The target is a cupredoxin domain-containing protein from Cohnella.

Target sequence (residues named without a prefix): MAARKWGLTAAVWTMAAALLLAGCGGGEDRKANAPADDSAPSASSAAASDVKAVTIKASNFKFDQPEIRAAKGQTIELTLENEQGNHTLKIDGYEQTVKAGKTISFTADQAGEFEFYCDLMCGTGHADMVGKLIVE

Starting antibody Fv (heavy chain H: and light chain L:, each numbered sequentially): VH: QVQLQQSGAELARPGASVKLSCKASGYTSKYQGINWVKQRTGQGLEWIGEILIHRGITYYNEKFKGKATLTADKSSSTAYMQLSSLTSEDSAVYFCTRFRIIDKDKNIIIEYWGQGTLVTVSA VL: QAVVTQESALTTSPGETVTLTCRSSTGAVTDGNHANWVQEKPDHLFTGLIGGTSNREPGVPARFSGSLIGDKAALTITGAQTEDEAIYFCALFLNEQWVFGGGTKLTVL

Predicted complex (target, then binder):
Amino acid sequence: MAARKWGLTAAVWTMAAALLLAGCGGGEDRKANAPADDSAPSASSAAASDVKAVTIKASNFKFDQPEIRAAKGQTIELTLENEQGNHTLKIDGYEQTVKAGKTISFTADQAGEFEFYCDLMCGTGHADMVGKLIVE
Amino acid sequence: QVQLQQSGAELARPGASVKLSCKASGYTSKYQGINWVKQRTGQGLEWIGEILIHRGITYYNEKFKGKATLTADKSSSTAYMQLSSLTSEDSAVYFCTRFRIIDKDKNIIIEYWGQGTLVTVSA
Amino acid sequence: QAVVTQESALTTSPGETVTLTCRSSTGAVTDGNHANWVQEKPDHLFTGLIGGTSNREPGVPARFSGSLIGDKAALTITGAQTEDEAIYFCALFLNEQWVFGGGTKLTVL
């Protein structure tokens, strides 16, 4: 009985894109409108609703939000804005780096606390420019 | 009270290496950067680089890459700078410096300087 | 290679206002260059004054102020005192590196 996981590989992405053309049938319960087989498309639809948009403003020498909270499995869209100076934001554990004026998107798939910090030498307060990503 | 205590004067021959130390006392934050600065007599200051003690991350002035190597011992809050392949151009007083954020909301920062270490390179 | 230029020497009198400047070879100085001012007194006694262009350190007398004037960073001493006789260095963050100026020797007579 060990072969059940075998058919559940990465094809989910292409199927979700193809199904979007039928969007005029948005029923009251999305699970009822996709009663089909045991495929992962219903999980994909639920995951799309878990986006958290965060804009962090960087100045000399702080981030305006020293803490970002996310749920495990949530997609984070993180934008960095320079209000003063020239900064970056790097997140340990997720290997994500965002430059000023840019947005990155990643899934918070590991629970825990992860430091983020300015990875660009940015001046006198550089070493103390830190915050935390908390995924629970 | 943060104080930066630097190691004693060094006398070396050309081609040798020396290792300078900078011990931070009163250091309670793991997010501390130690900067190194060179001052030759009758010349200005030159920034050599910075080491973030906790992360071990280093930043160098391009002029000093290959000349200076920055390391640290987290347990003793001590930063080190090794100067290699010494020449008379390396004769100078070397300082370590540190910035401490007092208030992030008001961007209040204090800059601390060590007393300096004289390095003399003579044939 | 970026060069930071300061006046080599300035002379003022007690009670006068004096302004020291800090120019970059790479262009106009902005807040992104994090202008930093330090004072050196005899026997290598360094005291930080201003960071981040204009932020005065705790314990630094209020007569010291930092700003941008035209294309340069500036340190202004309003009502200079004889004890302000010192060498003043600026540092600018340029191309991801700190670059010091040559220092300004301020004489107060």
């Amino acid at each position: 009985m060990a072969a059940r996981k075998w058919g559940l590989t990465a094809a989910v992405w292409t199927m979700a894109a193809a199904l979007l053309l039928a969007g005029c049938g948005g029923g009251e319960d999305r699970k009822a409108n996709a009663p089909a087989d045991d495929s992962a498309p219903s999980a994909s639809s639920a995951a799309a609703s878990d986006v958290k948009a965060v804009t962090i403003k960087a100045s000399n020498f702080k981030f305006d939000q020293p803490e970002i909270r996310a749920a495990k499995g949530q997609t984070i869209e993180l934008t960095l804005e320079n209000e003063q100076g020239n900064h970056t934001l790097k997140i340990d554990g997720y290997e994500q780096t965002v430059k000023a004026g840019k947005t990155i998107s990643f899934t918070a798939d590991q629970a825990g606390e992860f430091e983020f910090y300015c990875d660009l030498m940015c001046g006198t307060g550089h070493a103390d420019m830190v915050g935390k990503l908390i995924v629970e | 009270q943060v104080q930066l205590q630097q190691s004693g004067a060094e006398l070396a021959r050309p081609g040798a290496s020396v290792k300078l130390s900078c011990k931070a006392s009163g250091y309670t934050s793991k997010y501390q950067g130690i900067n190194w600065v060179k001052q030759r007599t009758g010349q200005g200051l030159e920034w050599i680089g910075e080491i973030l003690i906790h992360r071990g991350i280093t930043y160098y002035n391009e002029k000093f890459k290959g000349k200076a190597t920055l390391t640290a011992d987290k347990s003793s809050s001590t930063a080190y700078m090794q100067l290699s392949s010494l020449t008379s151009e390396d004769s100078a007083v070397y300082f370590c410096t540190r910035f401490r954020i007092i208030d992030k909301d008001k961007n209040i920062i204090i800059e601390y300087w060590g007393q300096g270490t004289l390095v003399t390179v003579s044939a | 290679q970026a060069v930071v230029t300061q006046e080599s020497a300035l002379t003022t009198s007690p009670g006068e206002t004096v302004t020291l400047t800090c120019r970059s070879s790479t262009g106009a100085v902005t807040d992104g260059n994090h202008a930093n001012w330090v004072q050196e007194k005899p026997d290598h006694l360094f005291t930080g004054l201003i960071g981040g262009t204009s932020n005065r350190e705790p314990g630094v007398p209020a007569r010291f102020s930092g700003s941008l004037i035209g294309d340069k960073a500036a340190l202004t001493i309003t009502g200079a005192q004889t004890e302000d006789e010192a060498i003043y260095f600026c540092a600018l963050f340029l191309n991801e590196q700190w670059v010091f100026g040559g220092g300004t020797k301020l004489t107060v007579l």

All structures and effects here are computed predictions, not laboratory measurements.

What happens when the starting design takes H:S29R, H:Y59L, L:D31S and L:W98Y together? H:Tyr59 packs against Met121 and His126 and hydrogen-bonds to His126, while L:Trp98 rests on Met121 and Thr124. H:Ser29 grazes Asp128, and L:Asp31 has no stable partner.

Prediction: Computed binding goes down sharply, and the mutant has no reliable pose. Leucine cannot keep the tyrosine's hydrogen bond, which may contribute, but no change is tested alone.

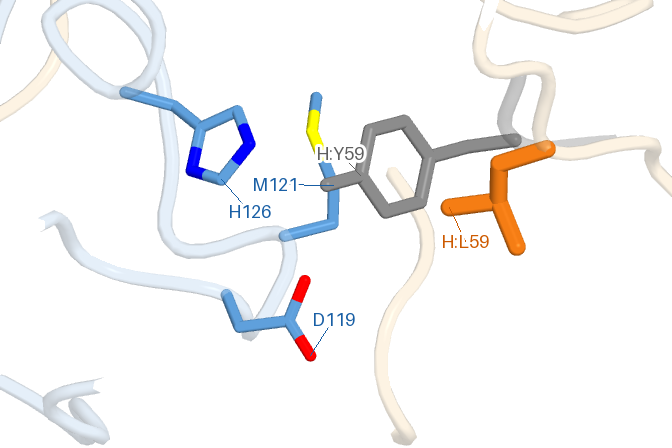
H:Y59L near Asp119, Met121 and His126, overlaid on the earlier pose, with the old side chain gray, the new one orange and target residues blue. The close-ups each come from a single predicted structure, whose polar contacts are dashed; the description keeps to bonds found in a majority of the models.

How does the starting design respond to H:F99S, L:H34L and L:E96F? The original residues lie against Thr124, Phe61 and Leu120, respectively.

Prediction: The effect is strongly negative, with no dependable model of the complex. Removing rings from two contact sites may cost more than a new ring near Leu120 can repay.

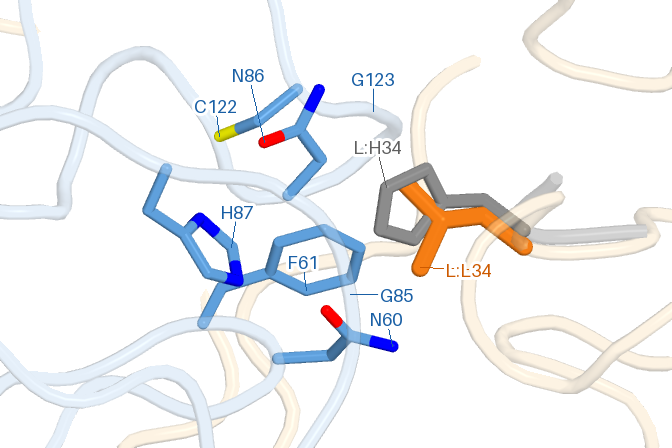
L:H34L near Asn60, Phe61 and Cys122, overlaid on the earlier pose.

What does L:W98F do alone? The tryptophan, in CDR-L3, packs against Met121 and Thr124.

Prediction: Computed binding goes up, and this mutant becomes the current lead. The phenylalanine makes no consistent contact in this model, but the pose shifts and H:Ile101 reaches Phe61. The smaller ring may let the antibody settle more favorably.

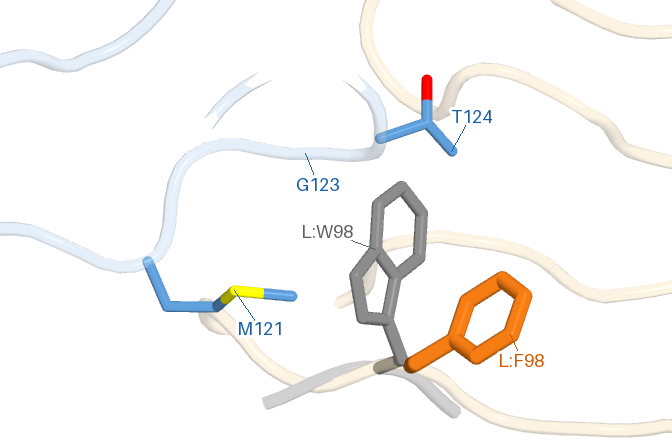
L:W98F with Met121, Gly123 and Thr124.

What follows from adding H:E50D, H:I57T and L:H34T? In the current lead, H:Glu50 touches Met121 and H:Ile57 touches Tyr117. L:His34 lies against Asn60 and Phe61 and hydrogen-bonds to Asn60.

Prediction: A large drop in computed binding leaves the lead in place, and the mutant's pose is uncertain. Each replacement is smaller, so together they may leave gaps in the interface.

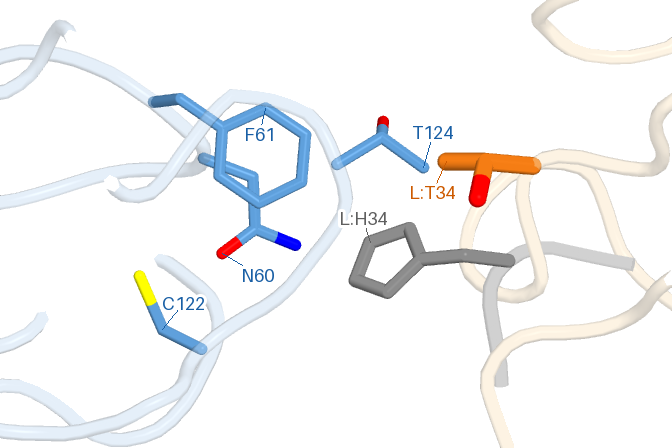
L:H34T with Asn60, Phe61, Cys122 and Thr124.

How does the lead fare with H:Y59E and H:F99P? H:Tyr59 covers Met121 and hydrogen-bonds to His126, and H:Phe99 meets Thr124.

Prediction: It fares far worse, and no trustworthy pose emerges. Glutamate brings charge to a partly nonpolar patch and proline constrains the base of CDR-H3; either could be responsible.

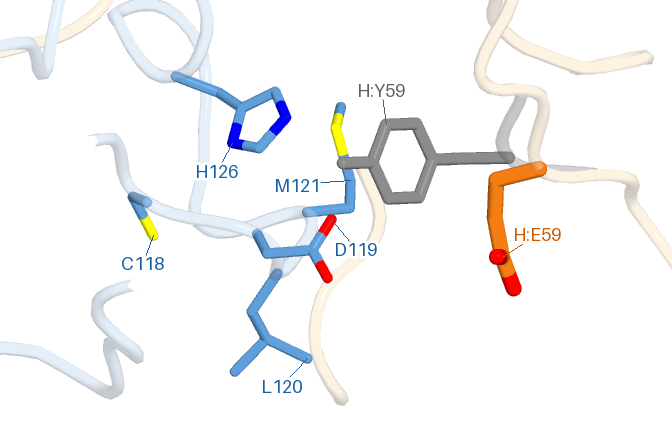
H:Y59E near Asp119, Met121 and His126, overlaid on the earlier pose.

What is the effect of H:Y31H, L:G32N, L:H34Q and L:A35P? H:Tyr31 hydrogen-bonds to Glu115 and packs against it and Val130. L:His34 engages Asn60 and Phe61, while L:Gly32 and L:Ala35 have no regular contacts.

Prediction: The effect is positive, and all four changes enter the lead. L:Gln34 keeps Phe61 and hydrogen-bonds to the backbone of Cys122 and Thr124. H:His31 retains only Val130, L:Asn32 brushes Asn60, Gln84 and Gly85, and L:Pro35 makes no steady contact.

In the shifted pose, the H:Arg100 backbone bonds to Thr124, and H:Lys104 trades its bond to the Asp128 backbone for a salt bridge with Glu83. H:Ile101 and H:Ile109 leave Phe61. Glutamine's flexible amide plausibly suits the exposed target backbone, although the gain belongs to the group.

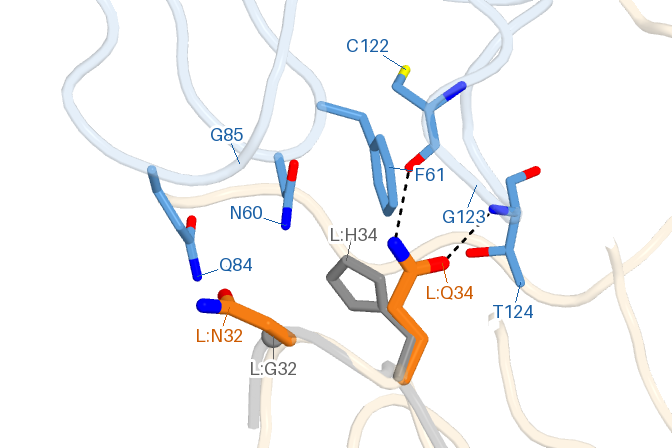
L:H34Q and L:G32N with Asn60, Phe61, Gln84, Cys122 and Thr124.

What does L:Q34Y do? The glutamine rests on Phe61 and bonds to the backbone of Cys122 and Thr124.

Prediction: Computed binding goes down, so glutamine stays. Tyrosine packs against Phe61 and Thr124 and hydrogen-bonds to Thr124, but loses the Cys122 bond. The pose moves, giving H:Tyr59 and H:Ile101 new contacts while breaking the H:Arg100 bond and the H:Lys104 salt bridge. A rigid ring seems a poorer match for this backbone than an amide.

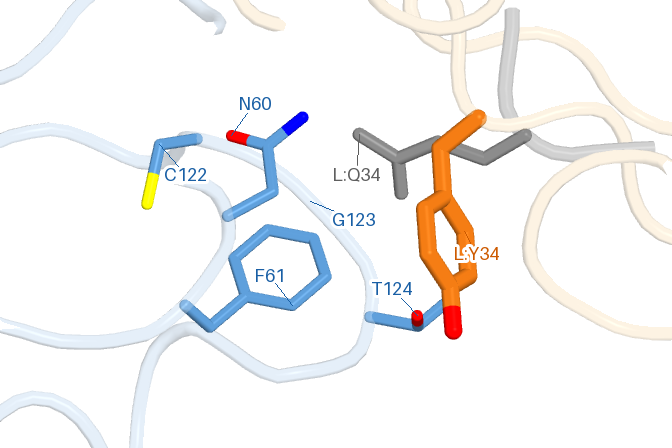
L:Q34Y with Phe61, Cys122 and Thr124.

What about H:I102V with L:Q34N? H:Ile102 only skims Asn60 and Phe61, while L:Gln34 links Phe61 with the Cys122 and Thr124 backbone.

Prediction: The effect is large and negative. H:Val102 has no steady contact, and L:Asn34 merely packs against Thr124. Despite some new contacts elsewhere, the altered pose loses the salt bridges from H:Lys30 to Glu115 and from H:Arg55 to Asp92. Asparagine may be too short to place its amide, though the valine could share the blame.

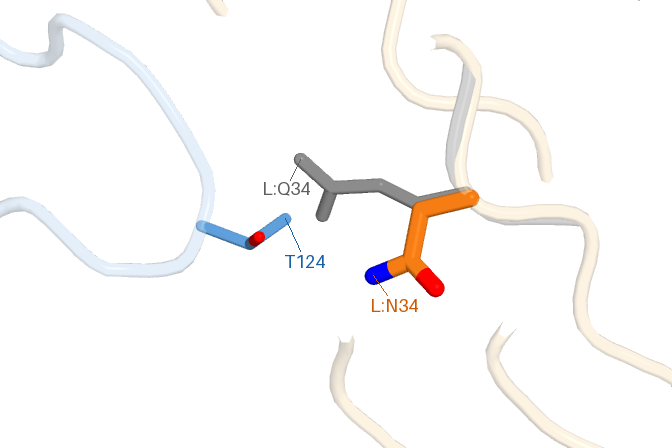
L:Q34N beside Thr124, with the earlier binder overlaid on the new pose.

How does H:S29N affect the lead? This CDR-H1 serine makes only glancing contact with Asp128.

Prediction: Computed binding goes down, and serine is kept. H:Asn29 hydrogen-bonds to Asp128, as does H:Gln32, but the pose shifts. H:Lys30 loses its salt bridge to Glu115, H:Tyr59 its bond to His126 and H:Arg100 its bond to Thr124. The new bonds apparently do not pay for those they displace.

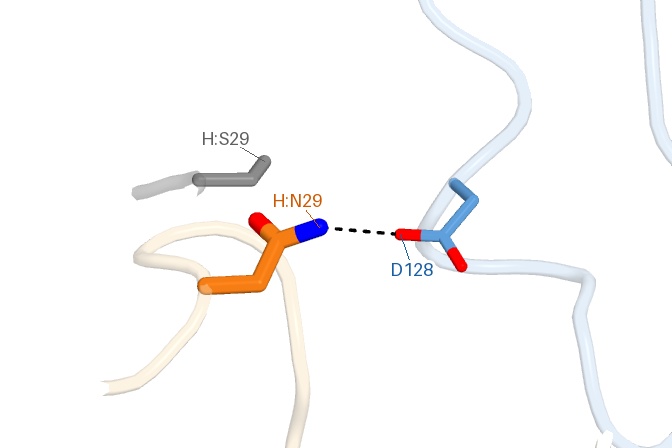
H:S29N beside Asp128.

What comes of pairing H:L52N with L:E96Q? H:Leu52 sits against His126 and Ala127, and L:Glu96 against Leu120.

Prediction: Computed binding goes up, making this the current lead. H:Asn52 just grazes Ala127, while L:Gln96 keeps Leu120. As the pose adjusts, H:Ile101 and H:Ile109 return to Phe61 and H:Lys104 to the Asp128 backbone. The Glu83 salt bridge, the H:Arg100 bond and a contact between H:Trp47 and Met121 disappear. A neutral amide may suit nonpolar Leu120 better than a charge does, but neither change is isolated.

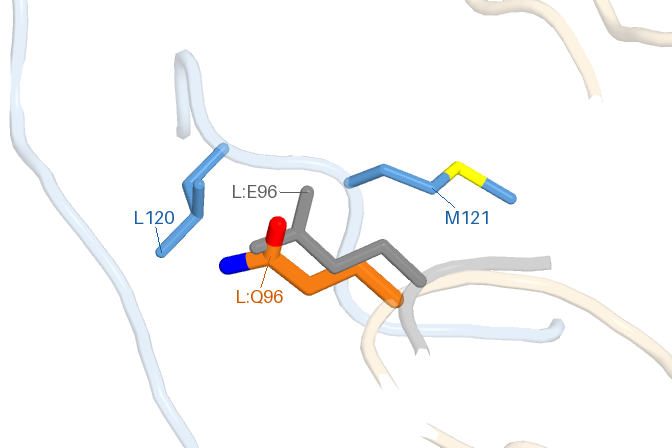
L:E96Q with Leu120 and Met121.

What does L:F98L do alone? In the current lead, this phenylalanine packs against Met121, Gly123 and Thr124.

Prediction: The effect is strongly negative, and the complex can no longer be modelled with confidence. Leucine is also hydrophobic, so the site probably needs the size and flat face of a ring.

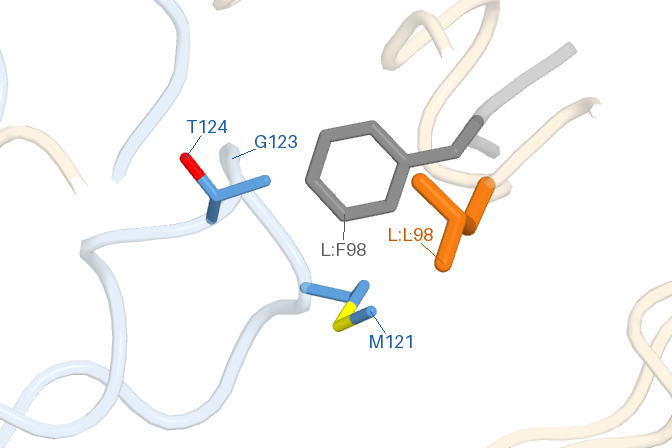
L:F98L with Met121, Gly123 and Thr124.

What results from H:N107V plus L:F93M? H:Asn107 touches Phe61, and L:Phe93 lies along Met121, Cys122 and Gly123.

Prediction: Computed binding falls steeply, with no reliable pose. Flexible methionine may cover this stretch less well than a ring, but the valine's part is unknown.

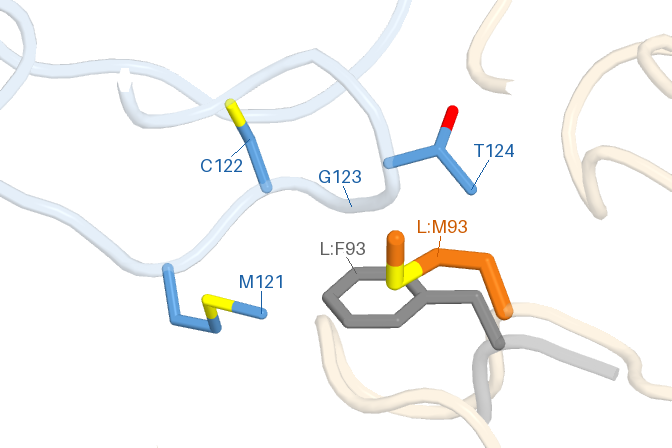
L:F93M near Met121, Cys122 and Gly123, overlaid on the earlier pose.

How do H:H31D, H:D105E and L:F98Y act together? H:His31 now hydrogen-bonds to Glu115 and touches Val130. H:Asp105 forms a salt bridge with Lys62, and L:Phe98 covers Met121, Gly123 and Thr124.

Prediction: Their effect is heavily negative. H:Asp31 only brushes Asp128, H:Glu105 loses the salt bridge, and H:Lys104 lets go of Lys62 and the Asp128 backbone. L:Tyr98 keeps Gly123 and bonds to the Thr124 backbone but leaves Met121. An acid near Glu115 and Asp128 may be repelled, and the longer glutamate may be poorly placed for Lys62.

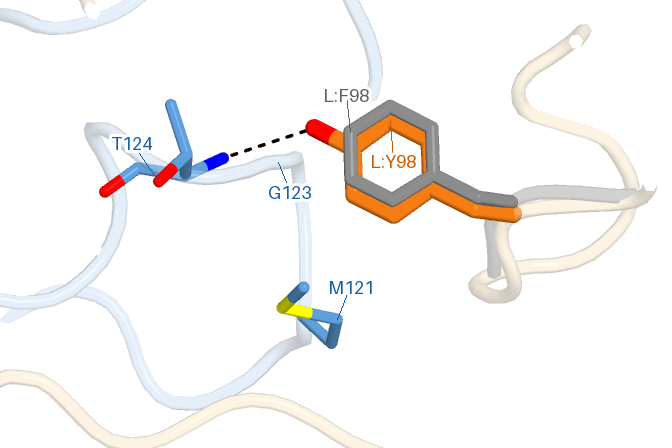
L:F98Y with Met121, Gly123 and Thr124, with the earlier binder overlaid on the new pose.

What happens with H:Y59S, H:I101L, L:Q34A and L:F93V? H:Tyr59 holds Met121 and His126, and H:Ile101 touches Phe61, Gly125 and Asp128. L:Gln34 engages Phe61, Cys122 and Thr124, and L:Phe93 spans Met121 to Gly123.

Prediction: Computed binding goes far down, and no credible pose remains. Stripping out two rings and the backbone-binding amide probably removes too much at once.

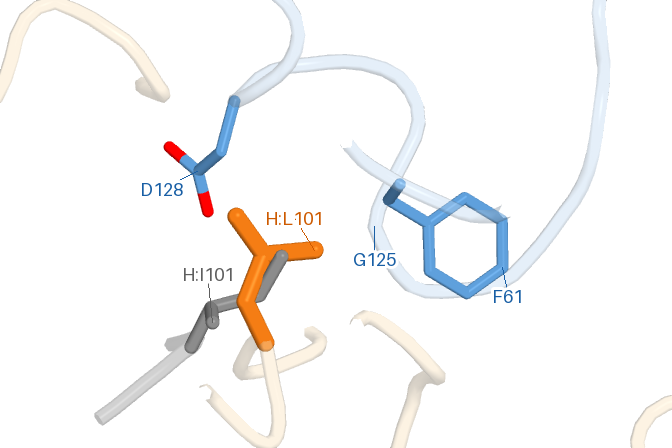
H:I101L near Phe61, Gly125 and Asp128, overlaid on the earlier pose.

How does the lead respond to H:N52D, H:Y59H, L:F93D and L:F98M? H:Asn52 lightly touches Ala127, while the three aromatic residues all meet Met121 and, between them, Cys122, Gly123, Thr124 and His126.

Prediction: The effect is markedly negative, and the pose is unresolved. Replacing the rings around Met121, one of them with an acid, likely disrupts its nonpolar surroundings.

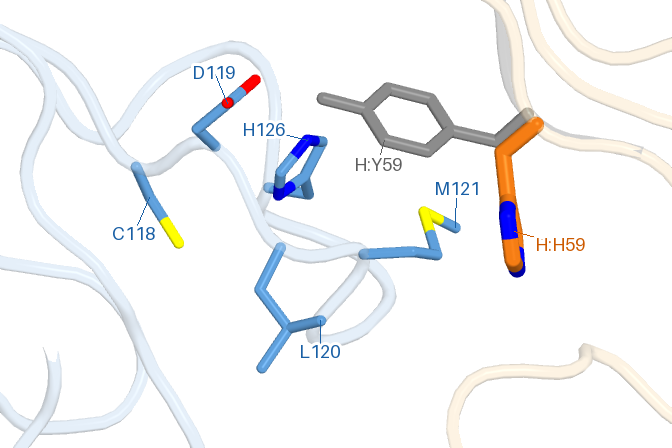
H:Y59H near Asp119, Met121 and His126, overlaid on the earlier pose.

What do H:I57P and L:F98I do? H:Ile57 leans on Tyr117, and L:Phe98 on Met121, Gly123 and Thr124.

Prediction: Computed binding drops a long way, without a dependable pose. This agrees with L:F98L in suggesting that an aliphatic side chain cannot replace the ring, though proline may also distort CDR-H2.

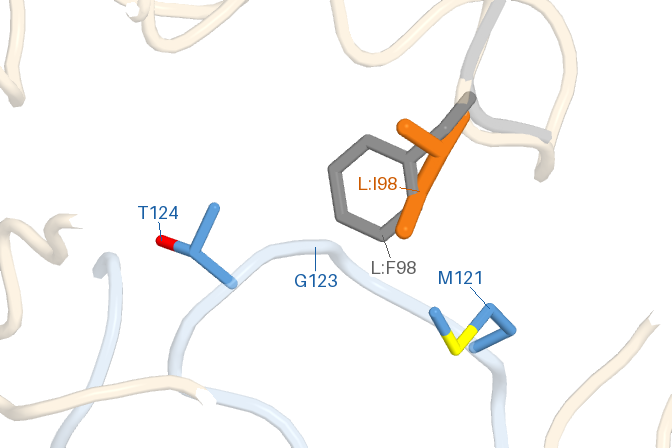
L:F98I near Met121, Gly123 and Thr124, overlaid on the earlier pose.

What is the outcome of H:I101V, H:D103N and H:E111W, all in CDR-H3? H:Ile101 packs against Phe61, Gly125 and Asp128, while the two acidic residues have no lasting target contact.

Prediction: The effect is positive, and the mutant takes over as lead. H:Val101 gives up Phe61 and Gly125 but packs against Asp128 and hydrogen-bonds to it through its own backbone. H:Lys104 also gains packing on Asp128. H:Asn103 and H:Trp111 make no steady contact, so the contacts do not explain their role. Shedding negative charge might help near Asp128, but the changes are not separated.

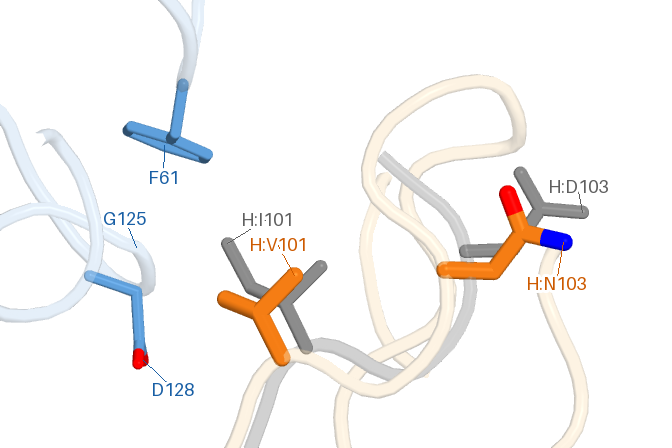
H:I101V and H:D103N with Phe61, Gly125 and Asp128.

This mutant is the best design overall, with a confidently modelled interface and predicted binding far above the start. It carries H:Y31H, H:L52N, H:I101V, H:D103N, H:E111W, L:G32N, L:H34Q, L:A35P, L:E96Q and L:W98F.

Final sequence: VH: QVQLQQSGAELARPGASVKLSCKASGYTSKHQGINWVKQRTGQGLEWIGEINIHRGITYYNEKFKGKATLTADKSSSTAYMQLSSLTSEDSAVYFCTRFRVINKDKNIIIWYWGQGTLVTVSA VL: QAVVTQESALTTSPGETVTLTCRSSTGAVTDNNQPNWVQEKPDHLFTGLIGGTSNREPGVPARFSGSLIGDKAALTITGAQTEDEAIYFCALFLNQQFVFGGGTKLTVL

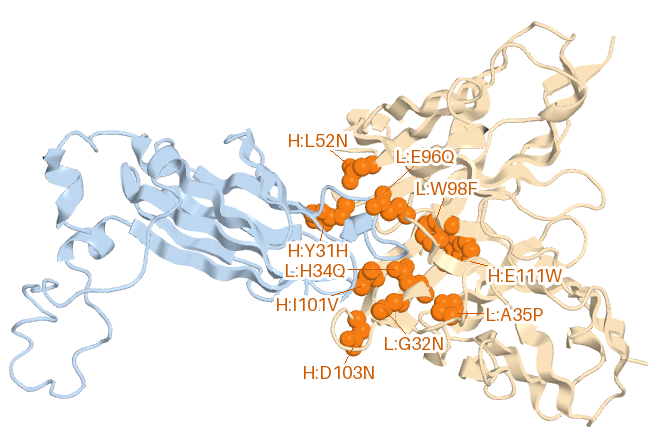
The whole final complex, with the target pale blue, the binder pale orange and side chains that differ from the start as orange spheres.

The predictions favor aromatic cover for the target's Met121 to His126 stretch, supplied by H:Tyr59, H:Phe99, L:Phe93 and L:Phe98. The evidence is clearest at L:98, where phenylalanine beats tryptophan and, in a later lead, leucine; the other rings are replaced only in combinations. At L:34 they favor glutamine, which reaches the Cys122 and Thr124 backbone while touching Phe61.

Around this center, the best model places H:Arg55 against Asp92 and Glu115, H:Asp105 against Lys62, and H:Val101 and H:Lys104 at Asp128. Nonpolar H:Ile57 and H:Ile109 meet Tyr117 and Phe61, neutral L:Gln96 meets Leu120, and L:Asn32 hydrogen-bonds to Gln84.

The predictions disfavor giving up the central rings and putting tyrosine at L:34. Less certainly, they disfavor shortening that glutamine or placing an acid at H:31. They also warn against gaining a peripheral hydrogen bond, as at H:29, at the expense of established contacts.